The target is a mycobacterial alpha/beta fold hydrolase, possibly a single domain of the full protein, and the binder is a 121-residue nanobody (VHH).

Target sequence: MAEPGWIDVTGPAGDLKALTWGPPDGPLALCLHGFPDTPYGWRKLAARLADAGWRVVAPFMRGYAPSAIPSDGSYHVGALMDDALRVRAAAGGTDNDVVIGHDWGAIAATGLAAMPDSPFAKAVLMSVPPSAAFRRRGGSAAERGRMAAHLAR

Starting nanobody: QVQLQESGGGVVGPGGSLRLACAFSGRTSGISEAAWFRQTPGEERDFVAAISLSDGSASYGDFVEGRFTITRDNAKNTVNLQMNFLKPEDTADYYCAARAILSAEDYPIYWGQGTQVTVSS

A model of the two together, with the target as the first chain:
């Protein structure tokens, strides 16, 4: 599996770092991890999406090194949504972006999807973290494949 | 408002055991889940283990391979990580983390300062 790329994103409460996979001119899939996870938990899904032509970007959510612990101490949904919008902008997002979230990442994704002028064409909310899905007996690869096929449609 | 303090780190030979503890203090109501992460210099934090404080269900990172056990003691506001059959690859700073649900819109994460585990011959 190819090593992920990296991008830096500035923010008012501290800087974020994100991992990237896939073709740089592909449609953007923004993956927001939850607790207790890291963006590396998206690695196998990201490989599937990259194979399907997506550019995948997955930030270390605020508080997860190397992303900053927020200087204002906020983990409010609005702050998570603002982080996601800044990461999207830094990654060169368009109005056809997809956001994928689990746990508190899913909470942010829900808020983003509900925005009147949302830049995200689709939101995918996962009830099981991507790393934990890998631990389920016999199911994790099939689940990632189904996700990639869904987003490709 | 919540402080997490790790303890139990140290130096041990290959195949040895250590037990890490994470104590919560301050306004601990609302904490729903706790976890251990580990980090070596220049690397990202790797997920080690997590436990739900409500039902005690646990999950582990792939590299754990059955060697570690996370447990909780809600009465003492502690979460423990029993680490057995330690390998040099387990050398890292180990961090406790906790997530709270304070409201429908506020989900803070608290981090401890870390405790060093060194596995060397």
């Amino acid at each position: 599996m190819a090593e992920p790329g990296w991008i830096d994103v500035t923010g008012p409460a501290g800087d974020l770092k994100a991992l990237t996979w896939g073709p740089p001119d592909g449609p953007l899939a923004l993956c927001l991890h939850g607790f207790p996870d890291t963006p590396y938990g998206w690695r196998k899904l990201a490989a599937r999406l990259a194979d399907a032509g997506w550019r995948v970007v997955a930030p270390f959510m605020r508080g997860y090194a190397p992303s900053a612990i927020p200087s204002d101490g906020s983990y409010h949904v609005g702050a998570l949504m603002d982080d996601a919008l800044r990461v999207r902008a830094a990654a060169g997002g368009t109005d056809n972006d997809v956001v994928i979230g689990h746990d508190w990442g899913a909470i942010a994704a829900t808020g983003l999807a509900a925005m009147p002028d949302s830049p995200f064409a689709k939101a995918v909310l996962m009830s099981v973290p991507p790393s934990a899905a890998f631990r389920r007996r016999g199911g994790s690869a099939a689940e990632r494949g189904r996700m990639a096929a869904h987003l490709a449609r | 408002q919540v402080q997490l303090q790790e303890s139990g780190g140290g130096v041990v030979g290959p195949g040895g055991s250590l037990r890490l503890a994470c104590a919560f203090s301050g306004r601990t109501s609302g904490i729903s889940e706790a976890a251990w992460f580990r980090q070596t210099p220049g690397e990202e934090r790797d997920f080690v283990a997590a436990i739900s404080l409500s039902d005690g269900s646990a999950s582990y990172g792939d590299f754990v391979e059955g060697r570690f056990t996370i447990t909780r003691d809600n009465a003492k506001n502690t979460v423990n990580l029993q680490m057995n059959f330690l390998k040099p690859e387990d050398t890292a700073d180990y961090y406790c983390a906790a997530r709270a649900i304070l409201s429908a819109e506020d989900y803070p994460i608290y981090w401890g300062q870390g405790t060093q585990v060194t596995v060397s011959s």

The site is built mostly from loops and helices. One target loop presents F35 and P36, another G63 and Y64, and a third Y75 and H76, followed by helical V77. D103 and W104 contribute an acid and a further aromatic ring, while W6, Y40 and F60 form another patch. Both chains are numbered sequentially, so nanobody positions do not follow an antibody scheme.

The starting nanobody meets the target's F35 and P36 with CDR1, CDR2, CDR3 and framework residues, and its CDR3 also reaches the target's Y75 to V77. Each step makes one mutation in the parent, meaning the best design so far, and is judged against it. Every structure here, and every gain, loss or lack of change, comes from computation rather than measurement.

## Step 1: I109Y

With I109Y in CDR3, predicted affinity falls sharply. The parent's isoleucine lies against the target's F35, Y64, Y75 and W104, an aromatic setting well suited to a nonpolar side chain. The tyrosine variant cannot be placed reliably on the target, so its contacts are unknown. A rigid ring with a hydroxyl is plausibly too large or too polar for this space. The parent keeps I109.

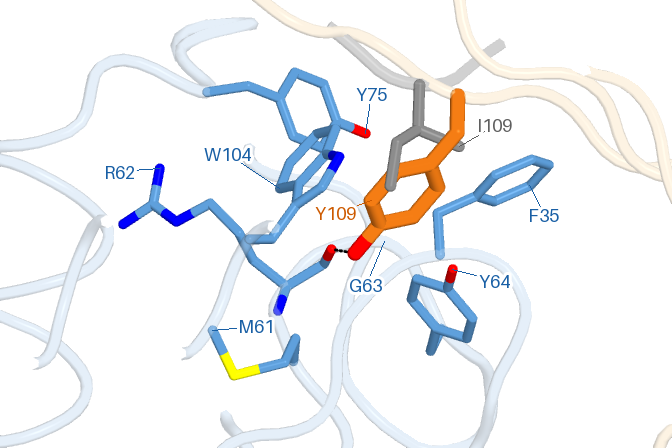
I109Y beside the target's F35, Y64, Y75 and W104, with the old side chain in gray, the new one in orange and target residues in blue. Dashes in these pictures mark polar contacts in a single prediction; a bond that most other predictions lack is treated as absent in the text.

## Step 2: A97I

A97I, at the base of CDR3, gives a poorer predicted binder. Alanine touches the target's F35 with only a methyl group, and with isoleucine the model finds no trustworthy arrangement of the complex. The likely reading is that the ring already sits too close to admit a branched side chain. A97 stays.

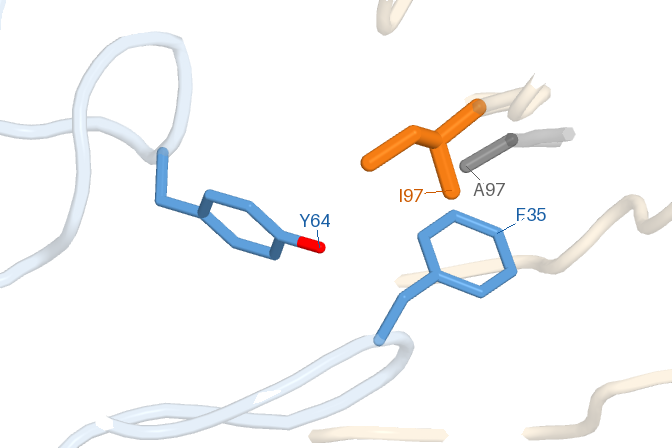
A97I with the target's F35 and Y64.

## Step 3: E105L

The CDR3 mutation E105L raises predicted affinity. Glutamate rests against the target's H76 and forms a backbone-to-backbone hydrogen bond with its V77. Leucine preserves both interactions and adds nonpolar contact with V77, although the binder's Y107 loses touch with that valine. Since the hydrogen bond needs no carboxylate, a hydrocarbon side chain is probably the better neighbor for V77. L105 is carried forward.

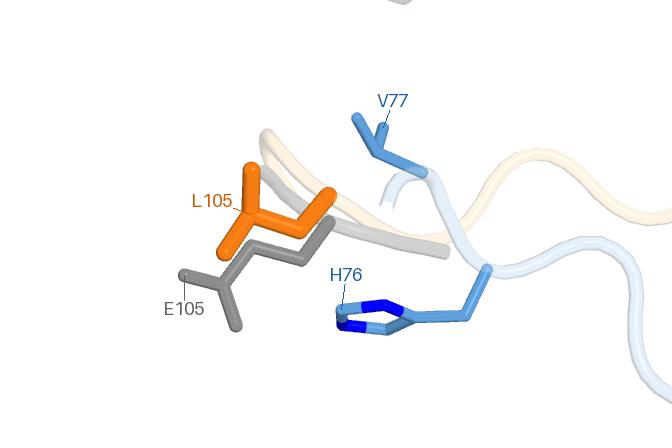
E105L with the target's H76 and V77.

## Step 4: A35I

A35I in CDR1 makes a much poorer predicted binder. The binder's alanine fits against the target's F35 and P36, whereas the isoleucine variant yields no dependable model of binding. As at binder position 97, the added bulk probably keeps this target loop from settling against the nanobody. The alanine is retained.

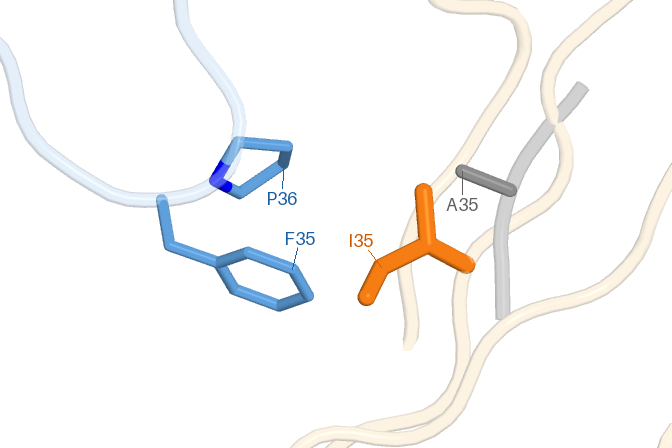
The binder's A35I with the target's F35 and P36.

## Step 5: L105I

When L105I replaces leucine with its isomer, predicted affinity falls. Isoleucine still touches the target's V77 and keeps the backbone hydrogen bond to it, but gives up the contact with H76. Leucine branches one carbon farther from the backbone, which may be what lets it reach both target residues. Hydrophobicity alone does not account for the preference, and L105 remains.

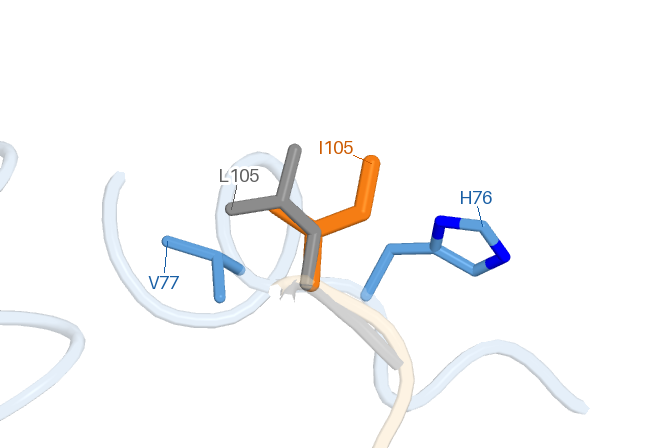
L105I with the target's H76 and V77.

## Step 6: S59V

S59V in CDR2 lowers predicted affinity. Neither serine nor valine makes lasting contact with the target, and the one addition is elsewhere, between the binder's D62 and the target's R135. These contacts do not explain the loss. The parent keeps S59.

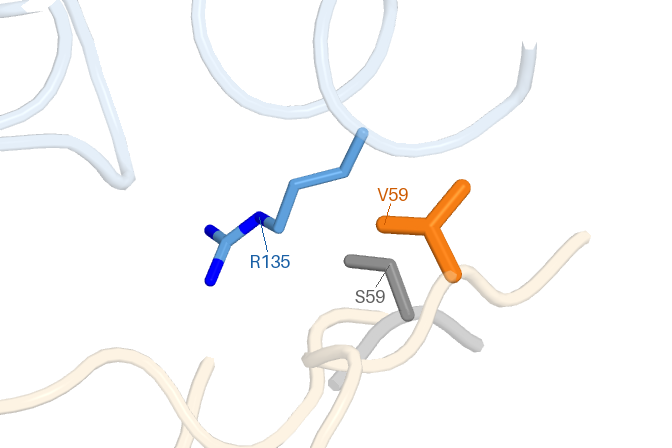
S59V with the target's R135.

## Step 7: P108E

The P108E variant, altered in CDR3, is a poorer predicted binder. Proline only grazes the target's Y75, and glutamate is similarly marginal against G73 and Y75. With so little direct contact, the cause is uncertain, though a negative charge may be unwelcome in this part of the interface. The mutation is dropped.

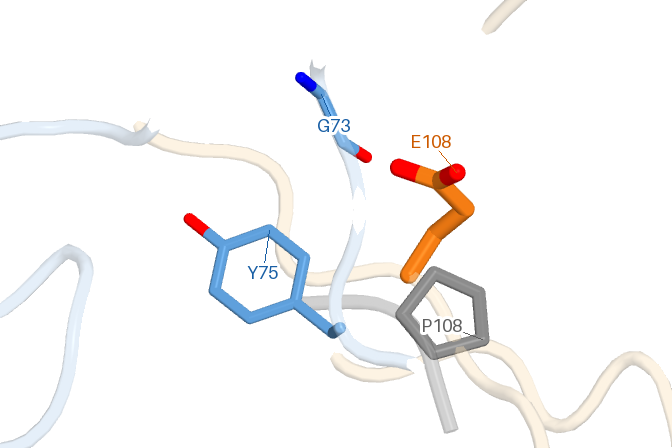
P108E with the target's G73 and Y75.

## Step 8: D106R

D106R in CDR3 leaves predicted affinity essentially unchanged. Aspartate brushes the target's Y75 and H76, while arginine settles more firmly against H76, and the binder's D62 again meets the target's R135. In this parent the position tolerates either charge, and the extra contact brings no evident benefit. D106 stays.

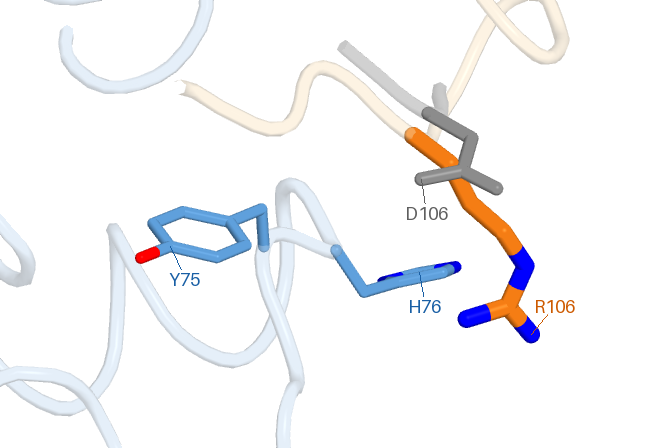
D106R with the target's Y75 and H76.

## Step 9: E33I

After E33I in CDR1, predicted affinity drops steeply. Both glutamate and isoleucine lie against the target's F35, and the binder's Y107 even regains its contact with the target's V77, so the contacts offer no explanation. Glutamate's flexibility or charge may matter to the local structure. A nonpolar residue is not automatically the better partner for an aromatic ring, and E33 is kept.

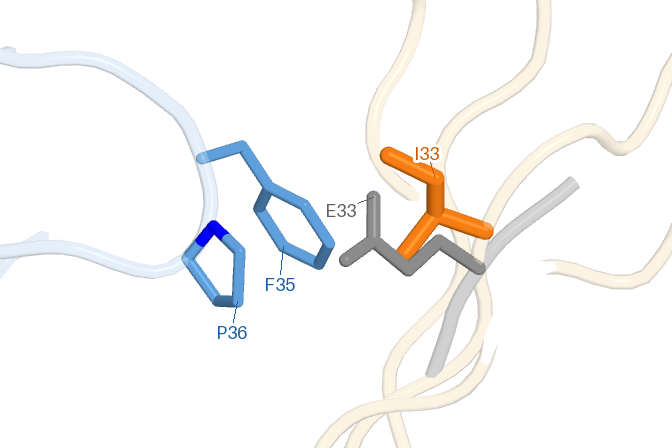
E33I with the target's F35 and P36.

## Step 10: I109L

I109L produces a much better predicted binder. In the current parent, isoleucine touches the target's F35, Y64 and W104. Leucine holds on to these and also reaches G63 and Y75, while the binder's Y107 returns to the target's V77. The two isomers have the same size and similar chemistry, so the gain most likely comes from shape. Leucine appears to fill the space among the rings better, without the bulk of the tyrosine in step 1. L109 joins L105 in the parent.

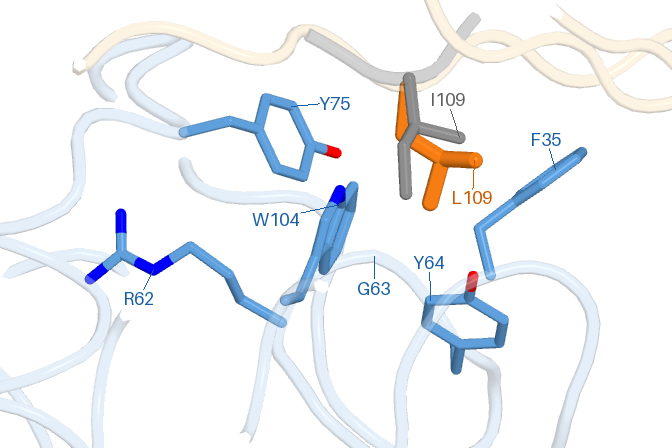
I109L with the target's F35, G63, Y64, Y75 and W104.

## Step 11: P108R

With P108R, predicted affinity rises. Arginine itself only skims the target's G73 and Y75, much as proline skims Y75, but its neighbors rearrange. The binder's D106 now rests against the target's H76 and hydrogen bonds to its backbone. The binder's Y107 leaves the target's V77 and I107 for Y75.

The benefit may therefore be indirect, coming from a reshaped CDR3. Removing proline is probably not sufficient, since glutamate does that too and lowers predicted affinity. Positive charge or arginine's length may matter, although the two mutations are made in different parents. R108 is carried forward.

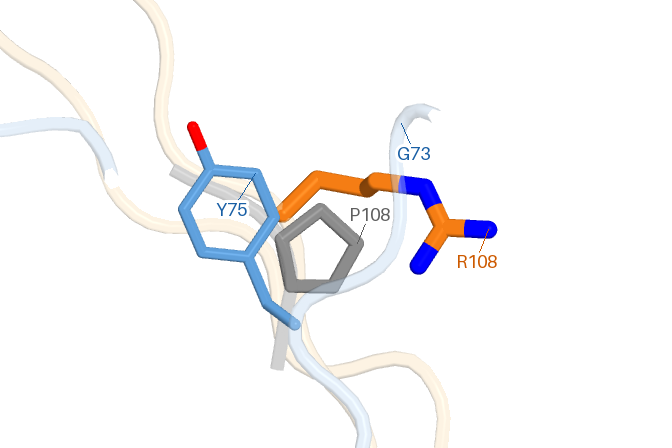
P108R with the target's G73 and Y75.

## Step 12: A98M

A98M in CDR3 is neither a better nor a poorer predicted binder. Alanine and methionine alike make only glancing contact with the target's F35. The longer side chain presumably points away from the interface, where it is accommodated but adds nothing. The parent keeps A98.

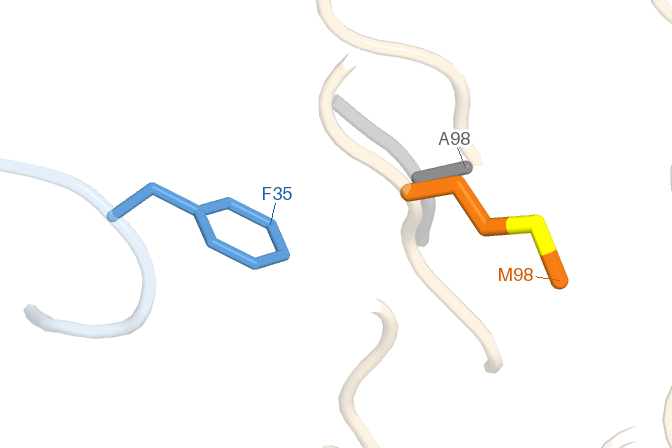
A98M with the target's F35.

## Step 13: L109R

L109R brings a large fall in predicted affinity. In this parent, leucine nestles against the target's F35, G63, Y64 and Y75, but the arginine variant has no reliably modelled position on the target. A long, charged side chain would probably be costly to bury among these residues. Together with tyrosine and isoleucine, this suggests a space that selects for a compact, nonpolar residue of a particular shape. L109 is retained.

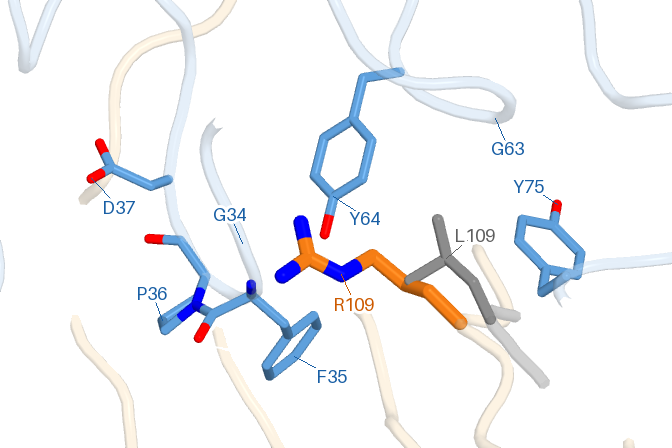
L109R laid onto the parent's pose, with the target's F35, G63, Y64 and Y75.

## Step 14: A98Y

On introducing A98Y, predicted affinity falls. Alanine's faint contact with the target's F35 disappears, and tyrosine finds no consistent partner on the target. Losing so little hardly explains the result. Given that flexible methionine is tolerated, the rigid ring may instead disturb the base of CDR3. A98 stays.

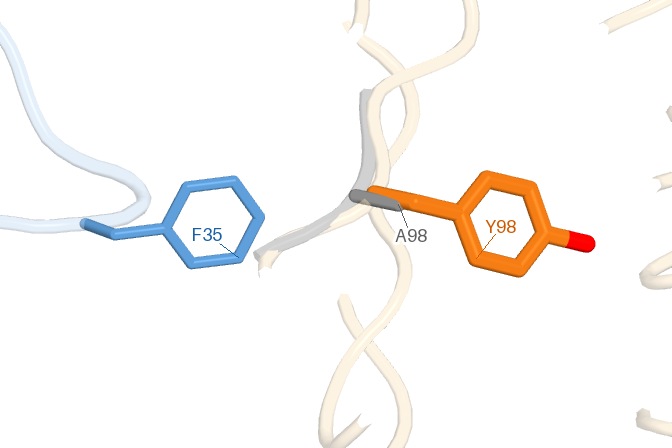
A98Y with the target's F35.

## Step 15: Y107N

Y107N in CDR3 results in a poorer predicted binder. Tyrosine lies against both Y75 and W104 of the target. Asparagine still touches W104 and gains a hydrogen bond to it, but loses Y75. The new bond apparently does not make up for the broad surface that an aromatic ring offers these two residues. The binder keeps Y107.

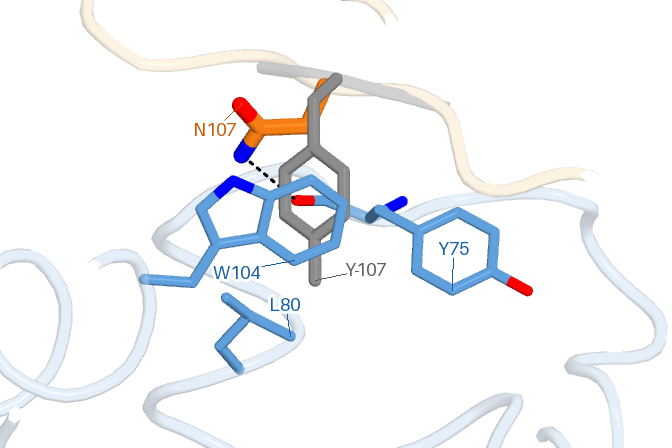
Y107N with the target's Y75, L80 and W104.

## The resulting design

The best design is the one from step 11, carrying E105L, P108R and I109L, all in CDR3. It is a far better predicted binder than the starting nanobody, and its interface is modelled with confidence.

Final nanobody: QVQLQESGGGVVGPGGSLRLACAFSGRTSGISEAAWFRQTPGEERDFVAAISLSDGSASYGDFVEGRFTITRDNAKNTVNLQMNFLKPEDTADYYCAARAILSALDYRLYWGQGTQVTVSS

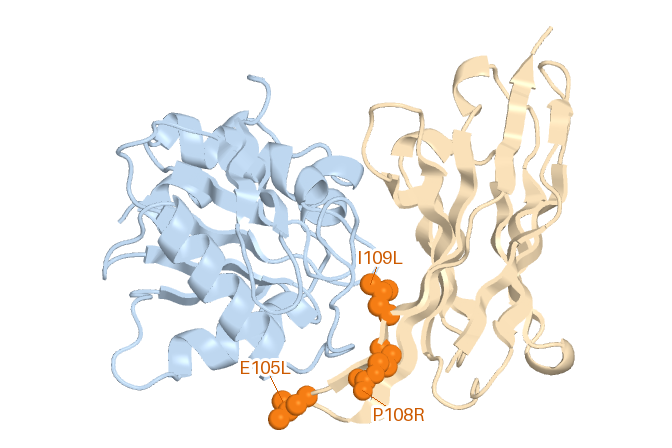
The whole final complex, with the target in pale blue, the binder in pale orange and the side chains that differ from the start as orange spheres.

## What this target wants

The predictions favor a close fit around the target's F35 and P36. On the binder, that means small side chains at A35 and A97, and leucine at 109 to span the target's F35, G63, Y64 and Y75. Isoleucine at 35 or 97 and tyrosine or arginine at 109 are best avoided. The binder's E33 is worth keeping, although the reason is unclear.

Along the target's Y75 to V77, the predictions favor leucine at binder position 105, with its backbone hydrogen bond to V77, and an aromatic ring at 107 between the target's Y75 and W104. Position 108 prefers arginine to proline and disfavors glutamate. Arginine at 106 and methionine at 98 offer no predicted gain, while valine at 59 and tyrosine at 98 carry a predicted cost despite lacking steady target contact.

Other modelled contacts are never tested by mutation, so their importance is an inference. The binder's R99 and D62 form salt bridges with the target's D103 and R135, respectively. Its W111 lies against the target's Y64 and hydrogen bonds to the G63 backbone. Its F37, F47 and A50 surround the target's P36, and its E44 meets the target's W6, Y40 and F60, with a hydrogen bond to Y40. Within that frame, the predictions favor nonpolar side chains matched to the shape of each space over added bulk.